Designing a minibinder against a Flavobacterium tetratricopeptide repeat protein

A phenylalanine sits in a loop near the start of the target chain, beside helices that mix hydrophobic side chains with asparagines and charged residues. The target is a tetratricopeptide repeat protein from Flavobacterium, possibly one domain of it, and the binder is a 69-residue minibinder with two helices.

Target sequence: MFISFPVIEKSQNLTKNFNISNVEIFNNIAYNYEQLGNYNEAIFLLEKIVKKDPNRVVAWLNLADAQWGNDENKEAKVSYQKYISLMKSQNKDIKKIPQRVYERNK

Starting binder: EEEVEFSPGMSKAEKIAALYELIDRLIARLDAALAAGESDAAIARINNEYTETVKRLKRVLDAADDDDD

Predicted starting complex, target first:
């Protein structure tokens, strides 16, 4: 069994063409990395996404989940806190916040 | 477009590697299409192929870890 999958290098430089108008494409790529357990790759893209679009609520949740899956619990808590803050400031229904957000943010 | 076929006798690991290689190429094509300013339809086609390939890989990864089929 190989544990070495083809490494998707940062030199692919996916973020050089990243902007607010195509953020959904890059969010989809990051989401799929997370679904495959490629947490480092997902975090790399999601950090770029939230830097460019810091008010994208779901991106902060996805970033936190990826950081948690990668055992970056301190960073995950910061991202979960940002997610909660944005849910409140955008008048979203805070009862929709997944229970894991509260459990992991302790 | 023809489907990507696995060769007879490919191991689980070989199938996984082939799908990751295809995913890497599709991401590169998507990046190049964005850089070239290609049409929304062209970009959507590449994005759809990428998404379907990821679903295929996830099924192989999930099934292979539990059943070793």
């Amino acid at each position: 069994m190989f544990i070495s999958f083809p490494v998707i290098e940062k030199s692919q430089n996916l973020t050089k063409n990243f902007n607010i108008s195509n953020v959904e494409i890059f969010n989809n790529i990051a989401y799929n990395y997370e679904q495959l357990g490629n947490y480092n790759e997902a975090i790399f893209l999601l950090e770029k996404i939230v830097k460019k679009d810091p008010n994208r609520v779901v991106a902060w949740l996805n970033l936190a989940d990826a950081q948690w899956g990668n055992d970056e619990n301190k960073e995950a808590k910061v991202s979960y806190q940002k997610y909660i803050s944005l849910m409140k400031s955008q008048n979203k229904d805070i009862k929709k916040i997944p229970q894991r957000v509260y459990e992991r943010n302790k | 477009e023809e489907e990507v076929e696995f060769s007879p006798g490919m191991s689980k690991a070989e199938k996984i590697a082939a799908l990751y290689e295809l995913i890497d190429r599709l991401i590169a094509r998507l990046d190049a299409a964005l850089a070239a300013g290609e049409s929304d339809a062209a970009i959507a086609r590449i994005n759809n192929e990428y998404t379907e390939t990821v679903k295929r890989l996830k099924r192989v990864l999930d099934a292979a870890d539990d059943d070793d089929d």

All structures and binding outcomes here come from a computational model, and none is measured in the laboratory. Each variant is compared with the parent, meaning the best design so far, and substitutions always refer to the binder.

What does Y20G/D31Y, in the first helix, do to the starting design?

Prediction: Predicted affinity stays about the same. One aromatic ring is removed and another added, but neither design can be placed reliably on the target, so there are no dependable contacts to compare.

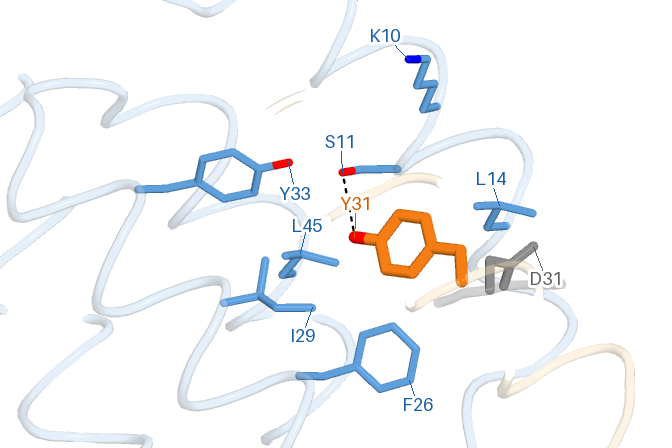
D31Y is shown with the old side chain in gray, the new one in orange, and target residues including L14, F26 and I29 in blue. In every panel, a dashed line is a polar contact in that particular model; a bond that most other predictions lack is treated as absent in the text.

How does Y20Q/I27V, also in the first helix, fare?

Prediction: This variant is expected to be a weaker binder. Both substitutions remove hydrophobic surface, but with the binding arrangement uncertain, no contact accounts for the decline.

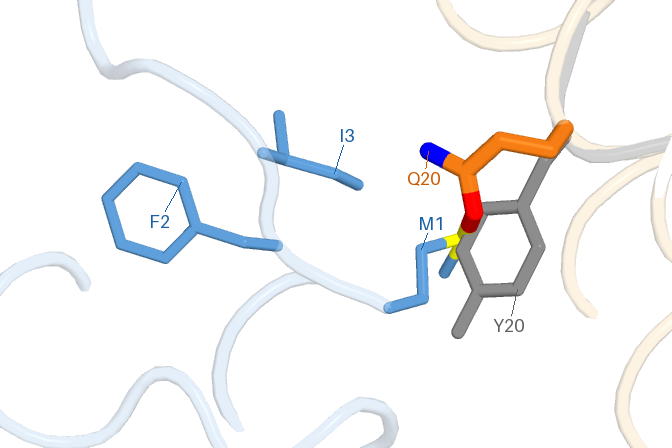
Y20Q appears near target M1, F2 and I3, with the parent overlaid on the variant's pose.

What about A13G/L61F, with one substitution in each helix?

Prediction: Predicted affinity hardly moves. Removing a methyl group and adding a ring leaves the binder without a settled position.

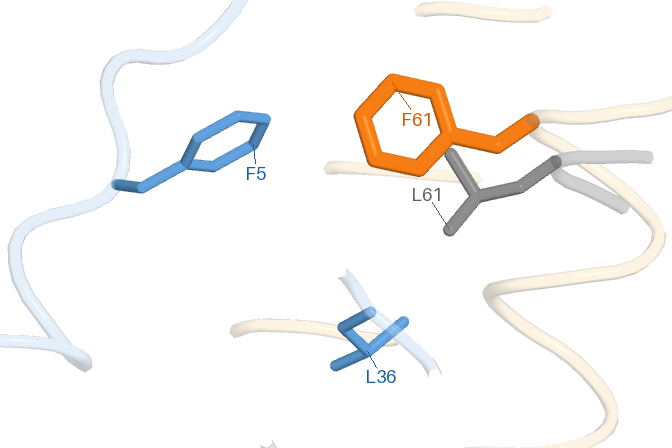
L61F is shown with target F5 and L36.

What follows from A28Q/K58F, again one in each helix?

Prediction: Predicted affinity decreases. The binder gains an amide and trades a positive charge for a ring, but its placement is too uncertain to show why this hurts.

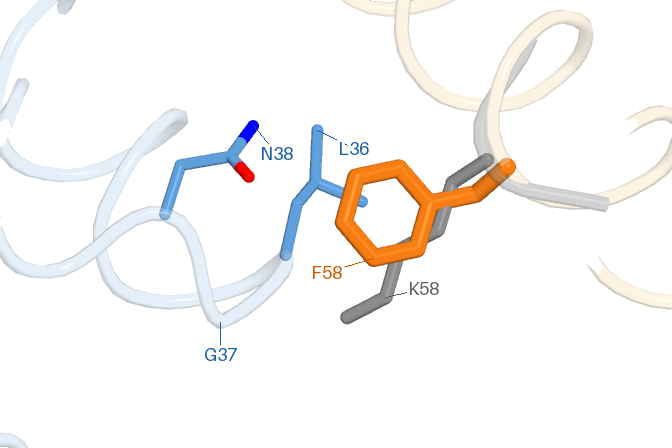
K58F appears near target L36, G37 and N38, with the parent overlaid on the variant's pose.

Does F6L, in the binder's opening loop, make a difference?

Prediction: Binding is expected to be much the same. With either hydrophobic side chain here, the model finds no convincing way to dock the binder.

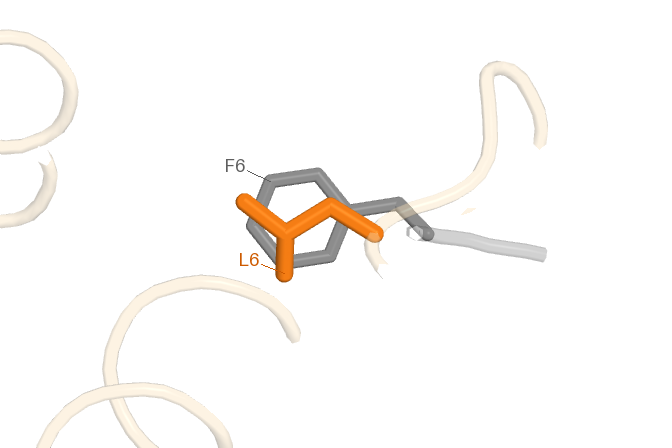
F6L is shown with the parent overlaid on the variant's pose and no target residue close enough to draw.

What happens with L34F/Y50L, which adds a ring to the first helix and removes one from the second?

Prediction: Predicted affinity is essentially unchanged, and how the two proteins meet remains unresolved.

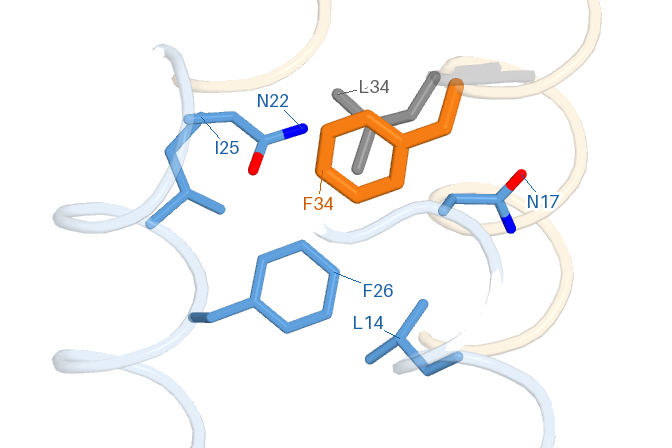
L34F is shown with target L14, N17, N22, I25 and F26.

How does A13I/I16M, early in the first helix, compare?

Prediction: The variant is expected to bind about as well as the parent, which is still the starting design. A bulkier residue at 13 and a more flexible one at 16 do not settle the docking.

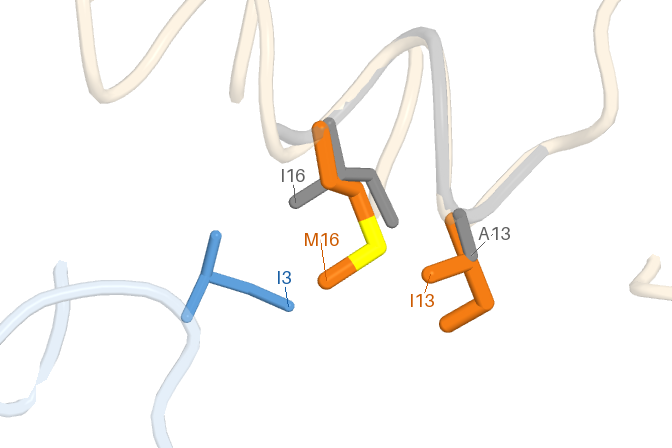
A13I and I16M appear with target I3, with the parent overlaid on the variant's pose.

What does I27L do on its own in the first helix?

Prediction: Predicted affinity increases, and this variant becomes the parent. The binder now takes a well-defined position, with its L27 resting against target I29. Leucine and isoleucine are the same size but branch at different carbons, so shape probably matters here. Leucine's greater preference for helices may also help.

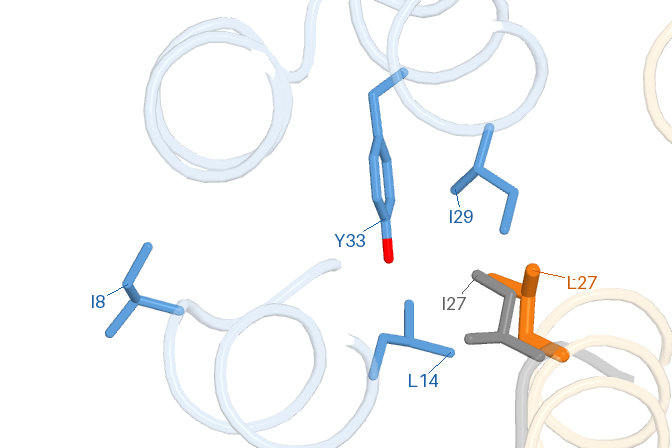
I27L is shown with target I8, L14, I29 and Y33.

What comes of A35G/D40L, on either side of the turn between the helices?

Prediction: A stronger binder is expected, and both substitutions are kept. Binder position 35 only grazes target N17, before and after. D40 has no lasting target contact, while L40 brushes target S21.

Elsewhere, binder L34 settles against target N17, but binder L27 and L30 lose their packing on target I29 and I25, and binder D31 loses a hydrogen bond to target N17. The interface seems to shift, though these contacts neither explain the gain nor single out a substitution.

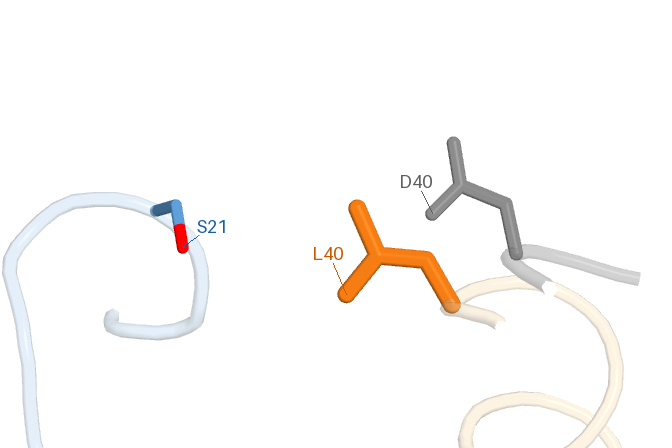
D40L is shown with target S21.

What is the effect of Y20L/G35L, which adds two leucines to the first helix?

Prediction: Predicted affinity decreases sharply, so the parent stays. In the parent, Y20 lightly touches target I3 and L36, and G35 grazes target N17. The variant has no reliable placement at all. Losing the ring or crowding the turn could be responsible, and the pair cannot tell us which.

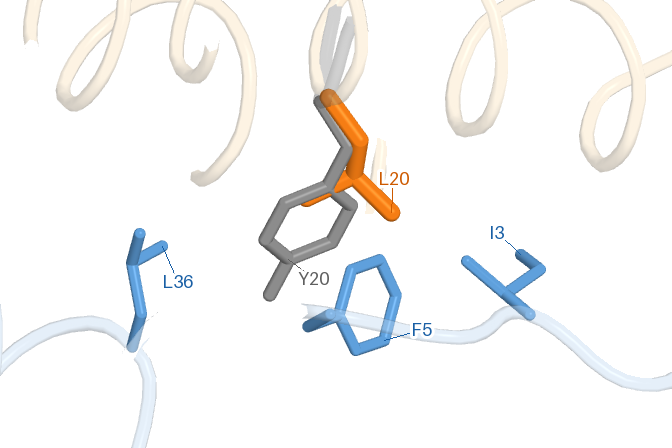
Y20L appears near target I3, F5 and L36, with the variant overlaid on the parent's pose.

How does the binder respond to I43V/A44R in its second helix?

Prediction: Predicted affinity increases, making this the new parent. V43 lies against target I25, as I43 does. Where A44 only skims that isoleucine, the long, positive R44 forms a salt bridge with target E24. Binder L30 and L40 also come to pack against target I25. The charge pair and the fuller hydrophobic cluster plausibly both help, although neither substitution is tested alone.

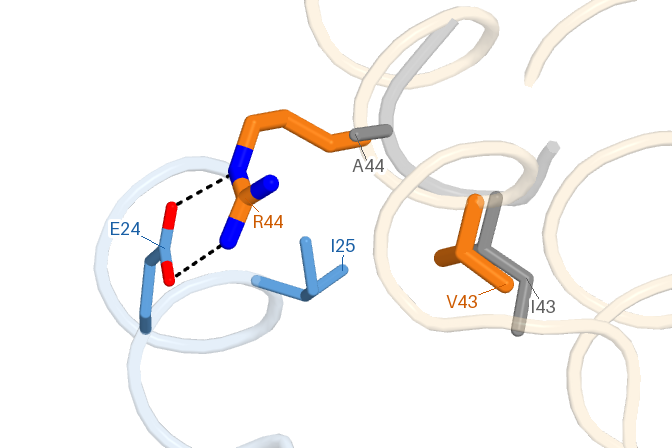
I43V and A44R are shown with target E24 and I25.

Does K58R, farther along the second helix, change anything?

Prediction: Predicted affinity holds about level, and the parent is retained. K58 hydrogen-bonds to target Q35 and packs against it, whereas R58 leans on target L36. Binder L30 also loses its packing with target I25. The charge is preserved, and the exchanged contacts may roughly balance.

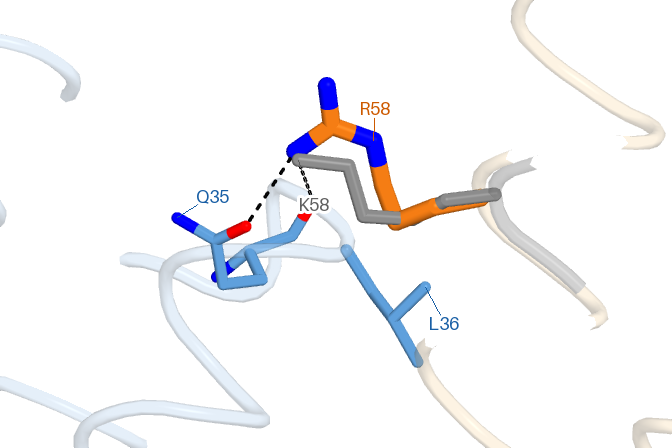
K58R is shown with target Q35 and L36.

What should we expect from Y20W/L27I in the first helix?

Prediction: The variant is expected to be a weaker binder. Y20 just reaches target L36, while W20 packs against target F2, F5 and L36. L27 lightly touches target K10, L14, I29 and Y33, while I27 packs against L14. Binder L30 loses its packing with target I25.

The added packing does not explain the decline. Undoing the earlier I27L is a reasonable suspect, but the tryptophan may contribute.

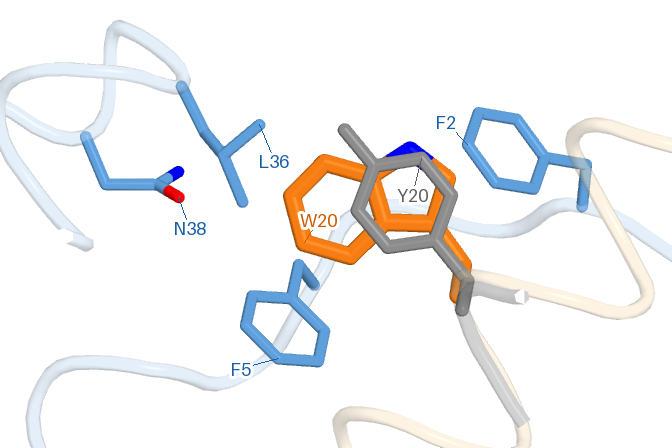
Y20W is shown with target F2, F5, L36 and N38.

What about D69Q, which removes a negative charge from the binder's tail?

Prediction: Little changes in predicted affinity, and the substitution is left behind. Neither residue keeps a contact with the target. Binder L30 loses its packing with target I25 even with this distant change, which suggests that the contact is marginal.

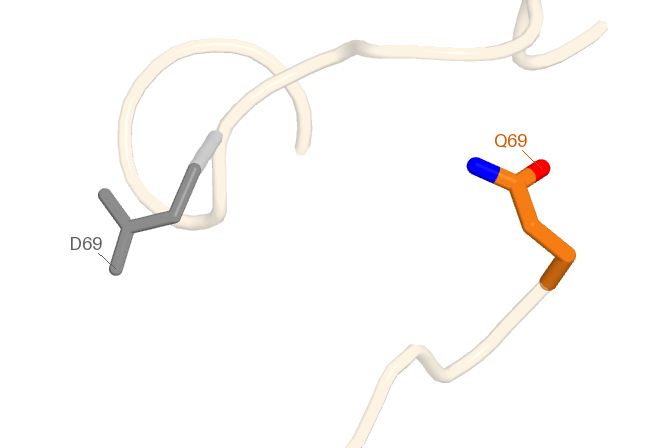
D69Q is shown with the parent overlaid on the variant's pose and no target residue within drawing range.

How does L34F fare alone, near the end of the first helix?

Prediction: Predicted affinity decreases, and leucine stays. L34 fits against target N17, N22 and F26, and F34 reaches target L14 and I25 as well. However, the salt bridge between binder D31 and target K16 disappears, as does the packing of binder L30 on target I25. The larger ring may gain its contacts at the expense of its neighbours, a cost that need not show in the earlier, poorly docked L34F/Y50L variant.

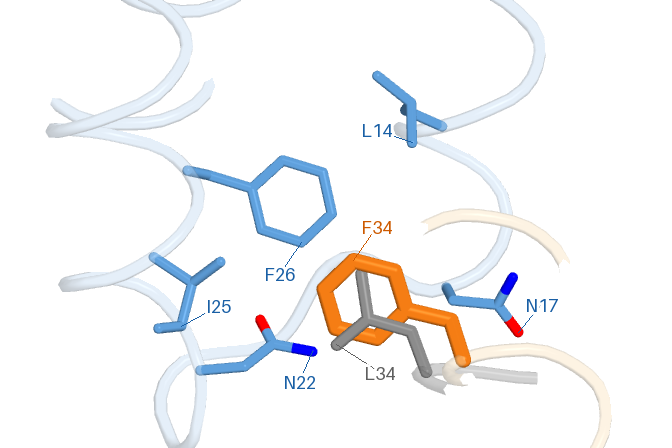
L34F is shown among target L14, N17, N22, I25 and F26.

What does A28D/L30I do in the first helix?

Prediction: This variant is expected to be a stronger binder and takes over as parent. A28 has no stable partner on the target, while D28 forms a salt bridge with target K10. Binder D31 also gains a hydrogen bond to target N13. Meanwhile I30 only brushes target I25 and I29, against which L30 packs. The polar gains seem to outweigh the looser packing, though the two substitutions are not separated.

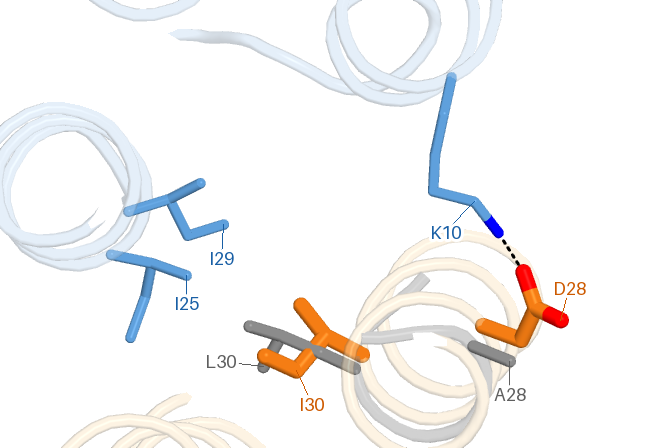
A28D and L30I are shown with target K10, I25 and I29.

What happens when L57V shortens a side chain in the second helix?

Prediction: Predicted affinity is about the same, and the parent keeps L57. Both residues pack against target L36, so this spot appears to accept either size.

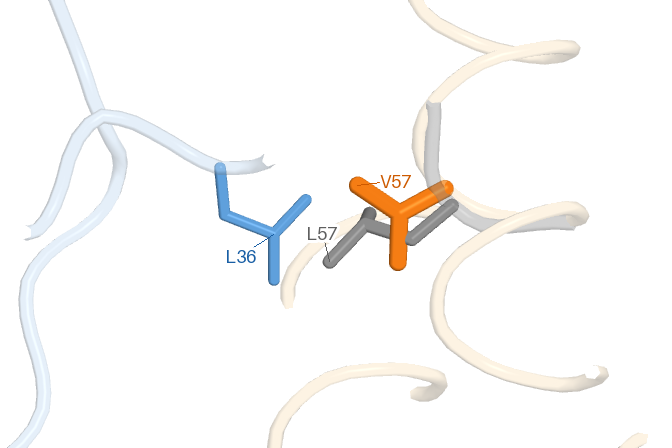
L57V is shown with target L36.

How does K58R/A63Q, in the second helix and the loop after it, compare?

Prediction: Neither stronger nor weaker binding is expected, and the pair is not kept. Arginine again exchanges the lysine's contacts with target Q35 for packing on target L36. Binder position 63 makes no persistent target contact as either residue.

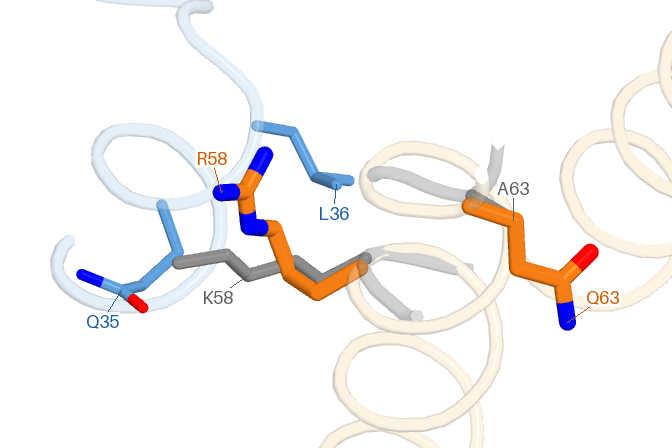
K58R and A63Q are shown with target Q35 and L36.

And what does K58R do alone on this parent?

Prediction: Predicted affinity shows no real change, so K58 stays. The same switch from target Q35 to L36 occurs, supporting the idea that either long, basic side chain serves here.

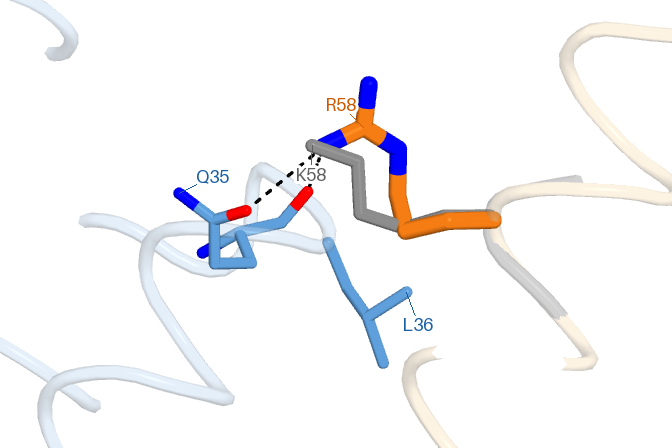
K58R is shown beside target Q35 and L36.

The best design overall is the one produced by A28D/L30I. It carries I27L/A28D/L30I/A35G/D40L/I43V/A44R relative to the start, has a confidently modelled interface, and is expected to be a far stronger binder.

Final binder: EEEVEFSPGMSKAEKIAALYELIDRLLDRIDAALGAGESLAAVRRINNEYTETVKRLKRVLDAADDDDD

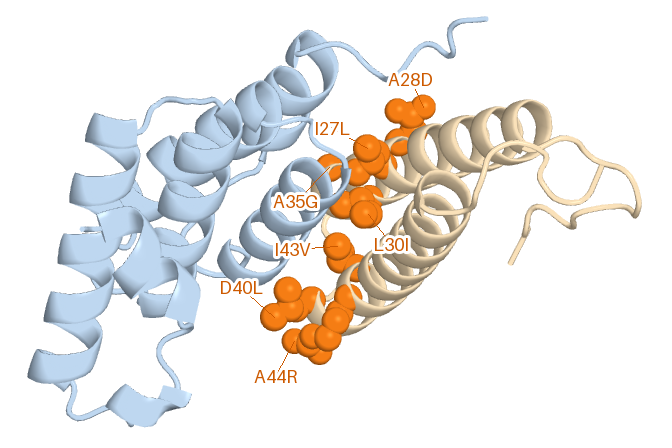
The whole final complex shows the target in pale blue, the binder in pale orange, and side chains that differ from the start as orange spheres.

For this target, the predictions favor a hydrophobic face spread over both binder helices. On the first, I16, Y20 and I23 cover target I3 and F5, L27 meets target K10 and I29, and L34 rests against target N17, N22 and F26. Leucine at 27 is the only gain traced to a single substitution. On the second, L40 and V43 pack against target I25, Y50 against target I29 and N32, and V54 and L57 against target L36.

Around that face, the predictions favor complementary charges and hydrogen bonds. Acidic binder residues D24 and D28 pair with target K10, and binder D31 with target K16, while basic binder R44 pairs with target E24. Binder N47 and T51 hydrogen-bond to target N28, with T51 also reaching target N32, although neither binder position is varied. Binder position 57 tolerates leucine or valine, and 58 lysine or arginine.

The predictions argue against phenylalanine at binder position 34 once the interface has formed. Less certainly, because the evidence comes largely from paired substitutions, they disfavor isoleucine or valine at 27, leucine at 35, and replacing Y20 in a well-docked binder. The substitutions tried in the binder's terminal loops bring no predicted benefit, and a larger side chain that touches more of the target does not necessarily raise predicted affinity.